# Nanobody design against a Rhodobacterales excisionase family DNA binding protein

Target sequence: MEQFDDMLTPREWCKKLQKSGAIISERALRTKAREHGQFYALGRAMMLSADHVEKLLTLDAANSKRAD

Starting nanobody, numbered sequentially along the chain: EVQLVESGGGLVQPGGSLRLSCAASGVTSRVNIMGWFRQAPGKGREFVATHQRFLDRYRTNYADSVKGRFTISRDNAGNSVYLQMNSLRAEDTAVYYCLFRLLTFAPSPSEYEYWGQGTQVTVSS

A model of the two together, with the target as the first chain:
């Protein structure tokens, strides 16, 4: 079995996630990726693997409080 | 709106087995967590097991107290979650609650959590 790296831009990730029923802001994704260092830089582009995106969603859920 | 219905609880002798089911309706996301928590009388709600789905990827996590005895799984559609409980012990007695949680960057993740009404599991000789 071979697993390809899903290296997509934040915009491409947002489109893919939206088709799967998850609505996630591109701005929020970029901000969270920078805050937690979960991205690769390719020239001037930010690229995210599936591992990056999954970790960001999981870390944010774990770190979010019941904020009122 | 997501609604959760648990079933499969009951009375069982120590060493016995039960299978809990939780059917979710209104689910449209393939990016979520489903799982089981339990609460014994007079105690807080305790993590049991989760099944995290990220598109075509999944991960399971278990509380140390249930590892090797409990198995969490989902049906092919991903809208129902199951907890196979083997080698049950008296300390497993609790109300078991199904959890559904959307994975998102919301400021308040509790706005994306849904809980079932619970199903009683009693392990007694």
């Amino acid at each position: 079995m071979e697993q390809f790296d899903d290296m997509l831009t934040p915009r491409e990730w947002c489109k893919k996630l939206q088709k799967s029923g998850a609505i996630i802001s591109e701005r929020a994704l970029r901000t969270k990726a920078r805050e937690h260092g979960q991205f690769y830089a390719l020239g001037r582009a930010m690229m995210l693997s599936a591992d990056h995106v999954e970790k960001l969603l999981t870390l944010d859920a774990a770190n979010s409080k019941r904020a009122d | 709106e997501v609604q959760l219905v648990e079933s499969g609880g009951g009375l069982v002798q120590p060493g016995g087995s039960l299978r809990l089911s939780c059917a979710a309706s209104g689910v449209t996301s393939r990016v979520n967590i489903m799982g089981w928590f339990r609460q014994a009388p007079g105690k807080g709600r305790e993590f049991v097991a989760t099944h995290q789905r990220f598109l075509d990827r999944y991960r399971t996590n278990y509380a140390d107290s249930v590892k090797g005895r409990f198995t969490i799984s989902r049906d092919n559609a991903g809208n129902s979650v199951y907890l196979q409980m083997n080698s049950l012990r008296a300390e497993d007695t609790a109300v078991y609650y199904c959890l559904f949680r959307l994975l998102t960057f919301a400021p308040s993740p509790s706005e994306y959590e849904y809980w079932g009404q619970g199903t009683q599991v009693t392990v007694s000789s």

All structures and binding effects here are model predictions, and experiments might show something different.

## Round 1

The changes were Arg30→Lys + Gln52→Arg + Leu102→Arg. Arg30 (CDR1) had hydrogen-bonded to target Ser20, Gln52 (CDR2) to target Glu54 and Thr58, and Leu102 (CDR3) had no stable partner. The set was predicted to favor complex formation and became the working design.

The pose shifted. Lys30 kept the backbone-to-backbone bond to Ser20 but lost a second hydrogen bond, and Arg102 found no partner. Arg52 lay against Thr58 and formed a salt bridge with Glu54, a plausible source of the gain, though not tested alone.

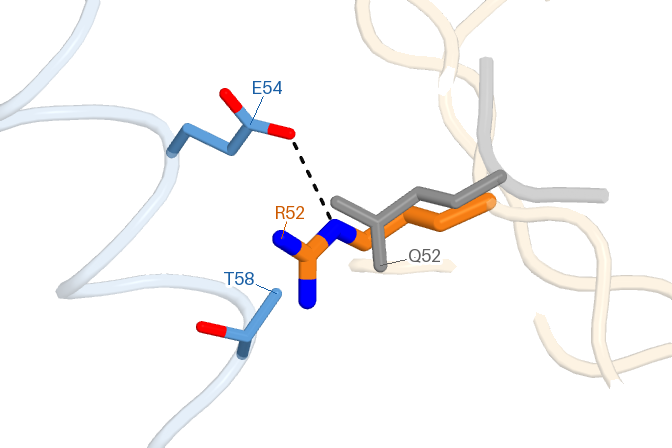
Gln52→Arg beside target Glu54 and Thr58, with the old side chain gray, the new one orange and target residues blue. Here and below, any dashes link polar atoms that lie close in one sampled model; the description keeps to bonds found in a majority of the models.

## Round 2

Next came Leu55→Phe + Arg57→Asn + Phe105→Tyr. In CDR2, Leu55 had touched target Leu17, and Arg57 had paired with target Asp51 and Glu54. Phe105 (CDR3) had rested on target Ile24, Ala28, Leu29, Lys32, Leu56 and Leu57. Against the working design, the variant lost heavily on predicted affinity.

No reliable pose emerged. Removing the charge or adding a hydroxyl to a largely hydrophobic patch could each have hurt.

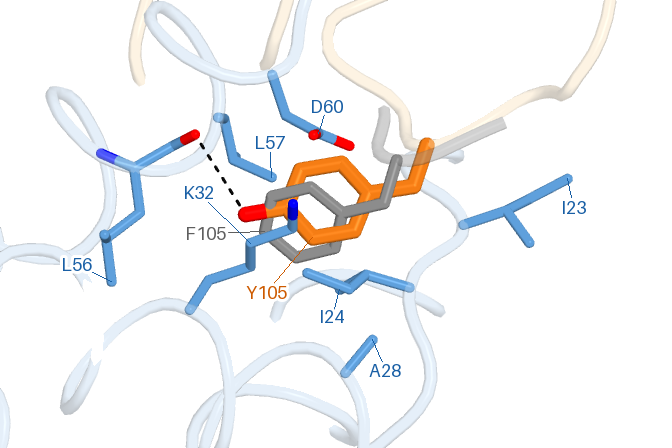
Phe105→Tyr with target Ile24, Ala28, Lys32, Leu56 and Leu57.

## Round 3

Arg52→His alone replaced the side chain contacting target Glu54 and Thr58. The computed binding call was a large loss.

His52 only grazed Thr58. Binder Arg59 picked up Glu54 and Arg101 bonded to target Ser64, without making up the difference. Histidine, shorter and mostly neutral, probably lacked the reach and charge this site favored.

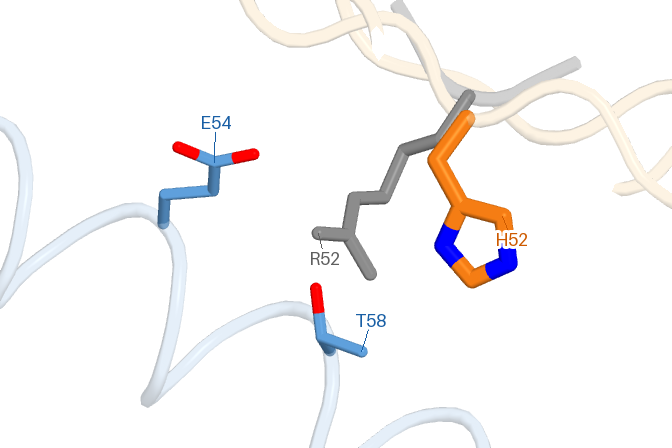
Arg52→His with target Glu54 and Thr58.

## Round 4

Arg101→Trp + Phe105→Tyr + Tyr112→Asn all fell in CDR3. Arg101 had bonded to the backbone of target Ala61, Phe105 had covered the hydrophobic patch, and Tyr112 had no lasting contact. With these swapped in, the nanobody ended up a much weaker binder in the model.

Its placement was uncertain. Tyr105 was shared with round 2, making it a suspect without isolating it.

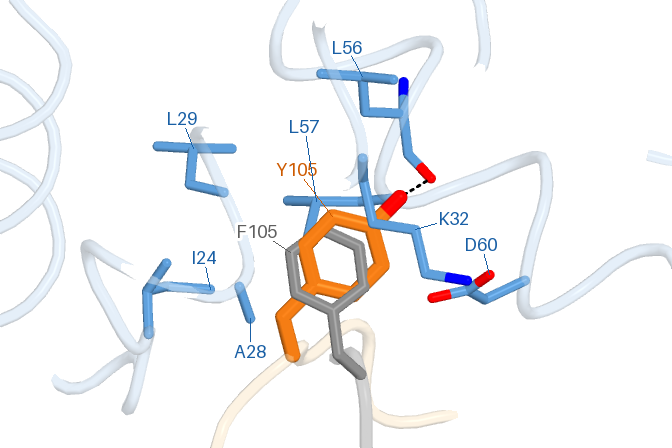
Phe105→Tyr with target Ile24, Leu29, Leu56 and Leu57.

## Round 5

Ile33→Phe + Arg52→Leu + Phe105→Asn altered a CDR1 residue without steady contacts, the partner of target Glu54 and the ring on the hydrophobic patch. The resulting binder was expected to bind far less avidly.

In a shifted pose, Phe33 reached target Ala61, Leu52 touched Glu54 without a charge to pair, and Asn105 bonded to the backbone of target Ile23 and Ser25. These contacts apparently could not replace the salt bridge and aromatic packing.

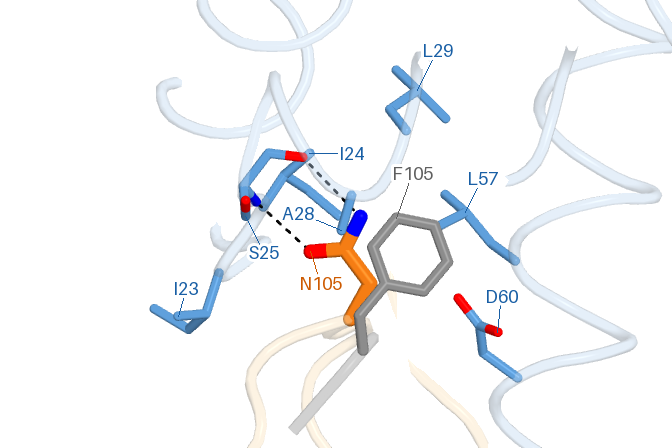
Phe105→Asn with target Ile23, Ile24, Ser25 and Leu57.

## Round 6

In Ser29→Thr + Lys30→Arg + Thr104→Ser, Ser29 (CDR1) had skimmed target residues 20–22, Lys30 had held target Ser20, and Thr104 (CDR3) had brushed target Ile23, Ile24 and Leu57. The combination was predicted to strongly disfavor complex formation.

Thr29 met target Gly21, Arg30 regained its extra bond to Ser20, and Ser104 remained peripheral. The contacts did not explain the loss.

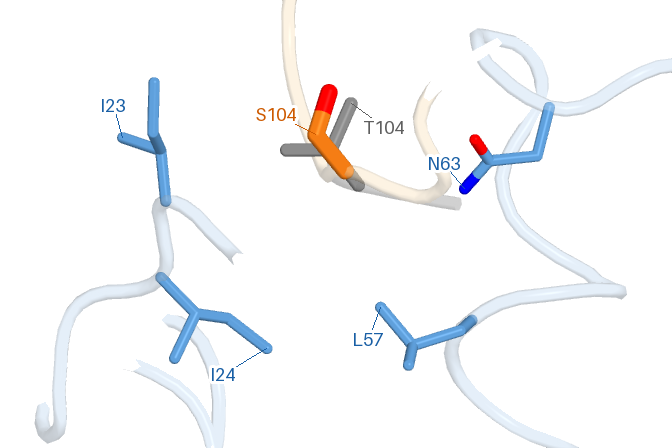
Thr104→Ser with target Ile23, Ile24 and Leu57.

## Round 7

Arg57→Lys + Thr104→Ser + Phe105→Leu changed the partner of target Asp51 and Glu54, the lightly engaged threonine and the ring on the hydrophobic patch. The variant fell far behind the working design on modelled affinity.

No dependable pose was found. Keeping charge and hydrophobicity was insufficient, perhaps because lysine bridges two carboxylates less readily and leucine covers less surface.

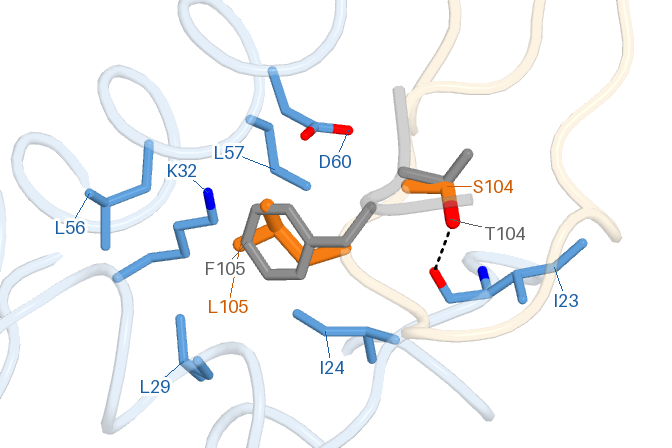
Phe105→Leu + Thr104→Ser with target Ile23, Ile24, Leu29, Leu56 and Leu57.

## Round 8

Ser29→Asn changed only the serine skimming target Ser20, Gly21 and Ala22. The predicted binding call was a gain, and this became the working design.

Asn29 settled against Gly21, while binder Leu103 lost its packing on target Leu57. A short amide may suit the exposed backbone of this loop. Touching Gly21 was no guarantee, since Thr29 had done so too.

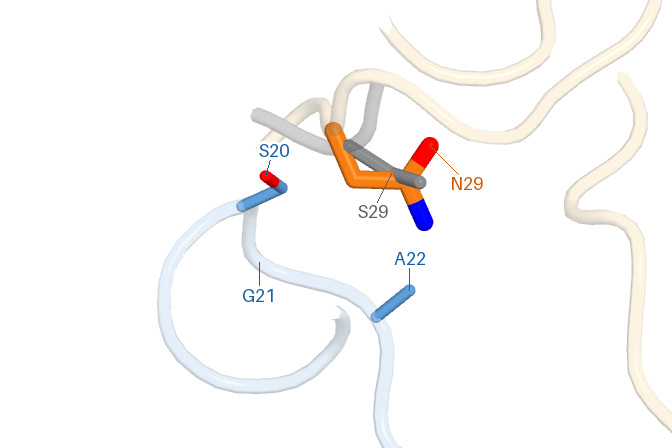
Ser29→Asn with target Ser20, Gly21 and Ala22.

## Round 9

The changes were Arg57→Leu + Arg102→His + Glu113→Pro. Arg57 had bonded to the backbone of target Ala50 and paired with Asp51 and Glu54, while the two CDR3 residues had no steady partners. The swap left a much weaker predicted binder.

The model could not place it reliably. Leucine cannot make those polar bonds, though proline may also have distorted CDR3.

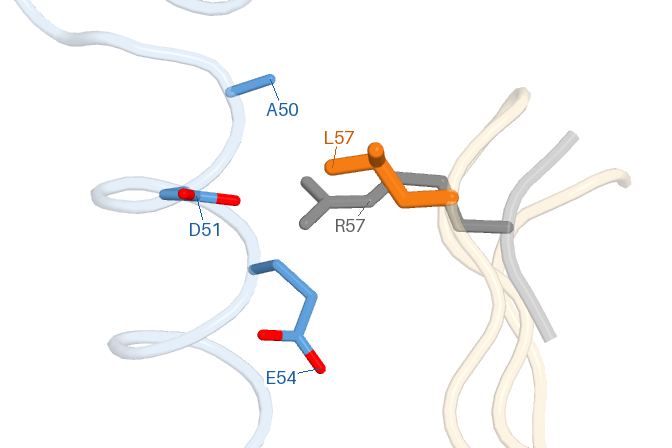
Arg57→Leu with target Ala50, Asp51 and Glu54.

## Round 10

Arg101→Tyr + Leu103→Glu + Phe105→Glu reworked CDR3. Arg101 had grazed the target's tail at Ser64, Arg66 and Ala67, Leu103 had brushed target Ile24 and Leu57, and Phe105 had covered the hydrophobic patch. By prediction, this variant bound far less avidly.

No trustworthy pose resulted. Burying two carboxylates against nonpolar side chains would probably be costly.

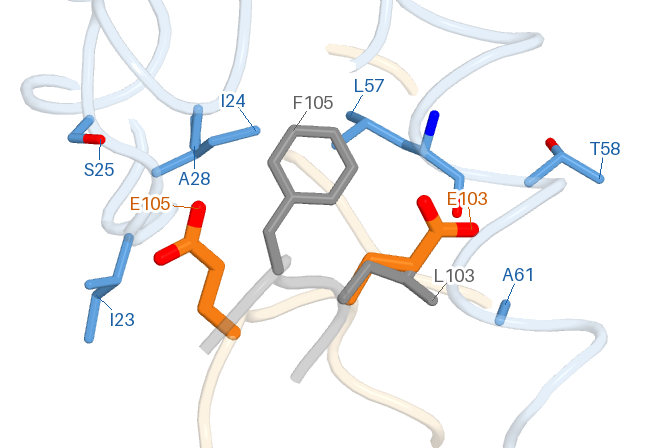
Phe105→Glu + Leu103→Glu with target Ile24, Ala28, Leu57 and Thr58.

## Round 11

In Phe54→Ile + Arg101→Ser + Phe105→Tyr, Phe54 (CDR2) had sat among target Trp13, Leu17, Ala50, Val53, Glu54 and Leu57. Arg101 had been near the tail and Phe105 on its patch. Together, the changes were computed to strongly disfavor complex formation.

The pose was unresolved. Both phenylalanines were altered at once, and the smaller, branched isoleucine may have underfilled its site.

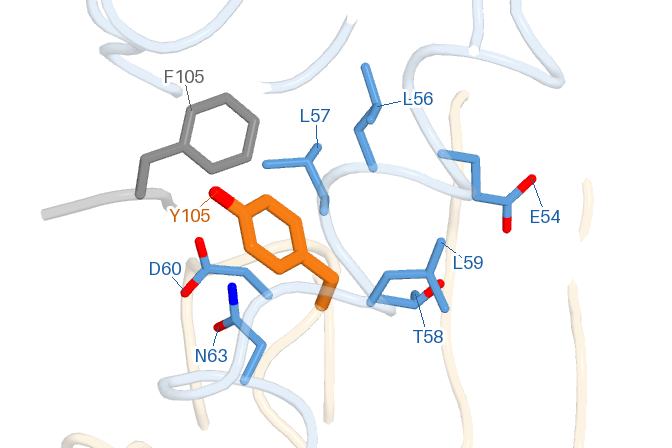
Phe105→Tyr, with the variant overlaid on the earlier design's pose, near target Leu56, Leu57 and Asp60.

## Round 12

Arg52→Gln + Phe105→Met + Glu113→Asp followed. Arg52 had paired with target Glu54 and Asp68 and touched Thr58, Phe105 had covered its patch, and Glu113 had no stable contact. Against the working design, the variant lost on predicted affinity.

Gln52 held a hydrogen bond to Glu54, Met105 touched the same residues as phenylalanine, and binder Arg57 lost its backbone bond to target Ala50. Flexible, nonpolar methionine may explain why this loss was milder than the others involving position 105.

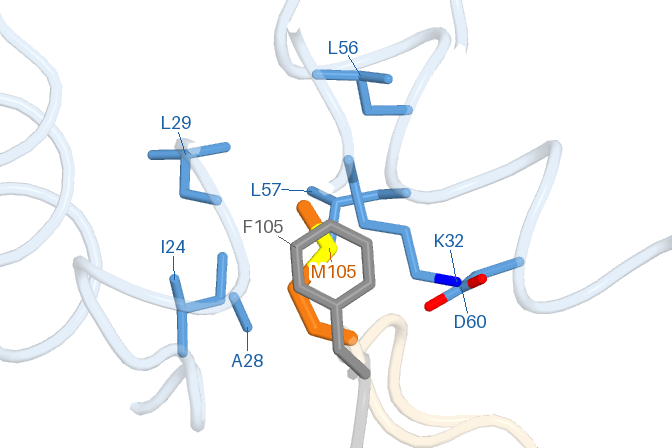
Phe105→Met with target Ile24, Ala28, Leu29, Lys32, Leu56 and Leu57.

## Round 13

Asn29→Pro alone replaced the residue lying against target Gly21. The modelled binding call was a large loss.

Pro29 made no steady contact, and neighboring Lys30 lost its backbone bond to target Ser20, despite some new CDR3 packing. Proline's rigid ring probably bent CDR1 away from the target loop.

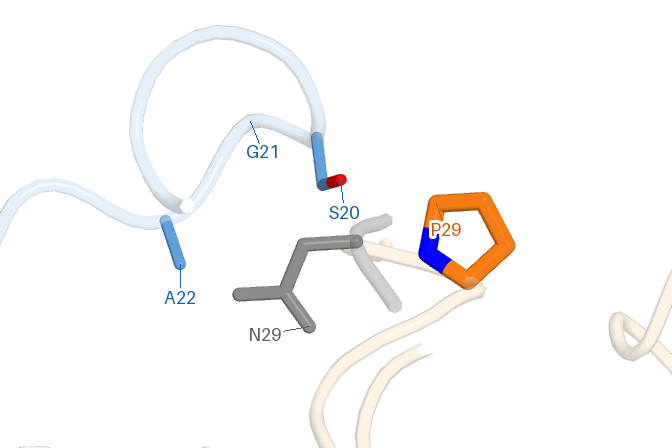
Asn29→Pro with target Ser20, Gly21 and Ala22.

## Round 14

Arg52→Asp + Phe54→Arg + Phe105→Leu changed the partner of target Glu54 and Asp68 and both packed rings. With these in place, the nanobody was predicted to be a far weaker binder.

No credible pose emerged. Aspartate would face like charges, and arginine would bring a charge into the mostly nonpolar site by target Trp13.

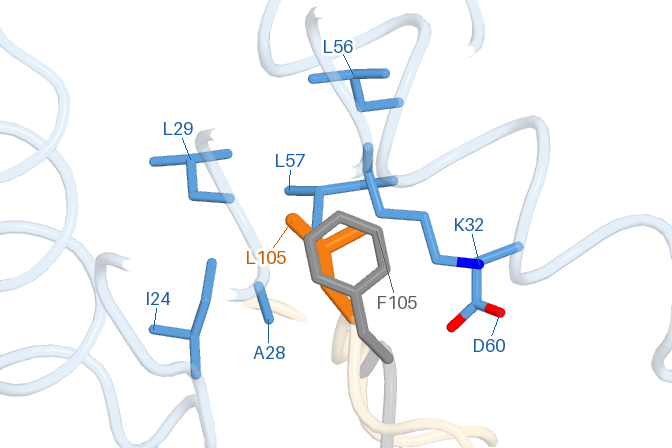
Phe105→Leu with target Ile24, Leu29, Leu56 and Leu57.

## Round 15

In Asn29→Tyr + Arg57→Ser + Glu113→Thr, Asn29 had touched target Gly21, Arg57 had held target Ala50, Asp51 and Glu54, and Glu113 had no firm partner. The variant was expected to bind much less avidly.

Tyr29 covered Gly21 and Ala22, and binder Trp115 reached target Ala67, but Ser57 hardly met Glu54. The lost salt bridges probably outweighed the added packing.

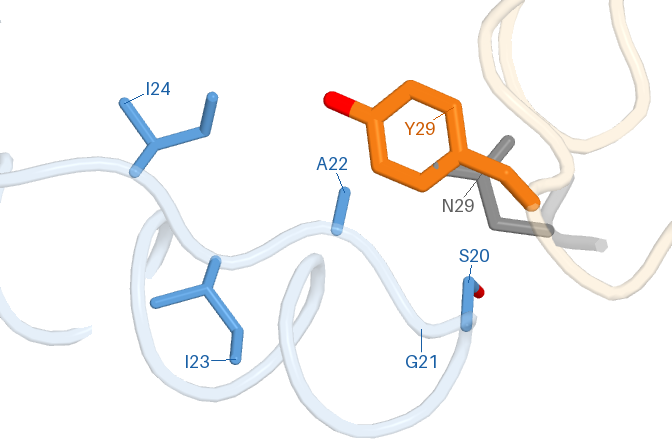
Asn29→Tyr with target Ser20, Gly21, Ala22 and Ile23.

## Round 16

Asn29→Gln + Thr104→Leu + Glu113→Trp enlarged the residue on target Gly21, the one brushing target Ile23, Ile24 and Leu57, and one without steady contacts. The set was predicted to strongly disfavor complex formation.

The pose was uncertain. Added bulk may have disturbed the loops, but the earlier contacts pointed to no clear cause.

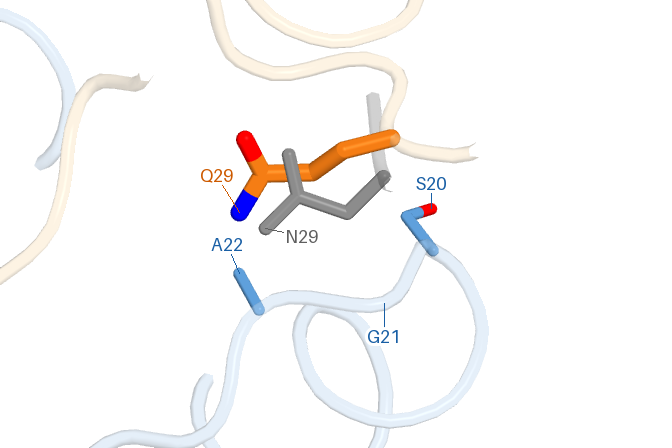
Asn29→Gln with target Ser20, Gly21 and Ala22.

## Round 17

In Leu55→Phe + Arg101→Lys + Leu103→Ile, Leu55 had rested on target Leu17, while Arg101 and Leu103 had only brushed the target's tail and its Ile24 and Leu57, respectively. The variant trailed the working design badly on computed affinity.

It could not be placed with confidence. Phe55, also present in round 2, may have been too large, though it was never tested alone.

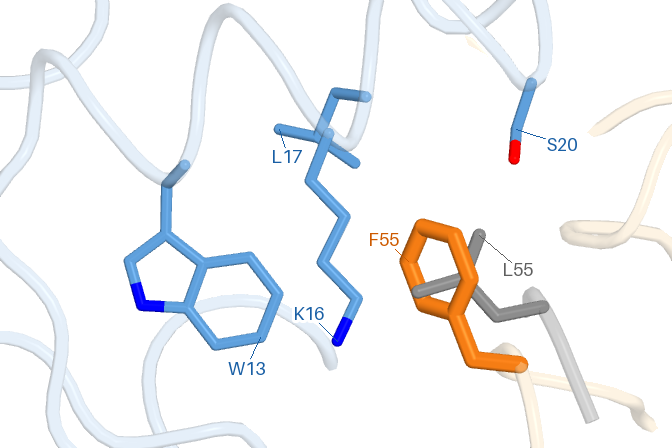
Leu55→Phe with target Trp13, Lys16, Leu17 and Ser20.

## Round 18

Ala106→Leu + Ser108→Asn + Tyr112→Lys changed three CDR3 residues that had no steady target contacts. The predicted binding call was a gain, and the variant became the working design.

Leu106 packed against target Ile23, while Asn108 and Lys112 found no partners. Binder Arg102 also met Ile23, Thr104 bonded to its backbone, and Leu103 regained target Leu57. Leucine may have drawn the loop in, though its contribution was not isolated.

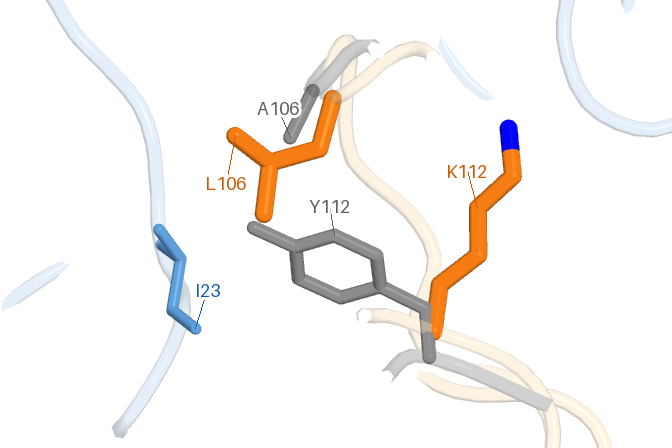
Ala106→Leu + Tyr112→Lys with target Ile23.

## What the predictions favor

The best design carried the changes from rounds 1, 8 and 18. It had a confidently modelled interface and was predicted to bind far better than the starting nanobody.

Final sequence: EVQLVESGGGLVQPGGSLRLSCAASGVTNKVNIMGWFRQAPGKGREFVATHRRFLDRYRTNYADSVKGRFTISRDNAGNSVYLQMNSLRAEDTAVYYCLFRRLTFLPNPSEKEYWGQGTQVTVSS

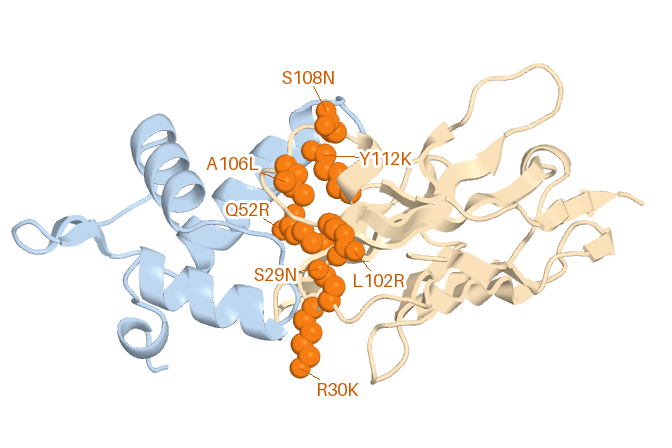
The whole final complex, with the target pale blue, the binder pale orange and side chains differing from the start as orange spheres.

The predictions favored two phenylalanines on the binder: Phe54 by target Trp13, Leu17 and Val53, and Phe105 by target Ile24, Leu29 and Leu56, both touching target Leu57. Leucines at binder positions 55, 103 and 106 extended this nonpolar packing. Arg52 and Arg57 supplied long, positive side chains for target Glu54, with Arg57 also reaching Asp51. In CDR1, a short amide at 29 bonded to the backbone of target Gly21, and the backbone at 30 held target Ser20.

The clearest changes to avoid were histidine at 52 and proline at 29, each tested alone. Replacing Arg57 or either phenylalanine also always accompanied a predicted loss, even when conservative, though only ever in combination with other changes.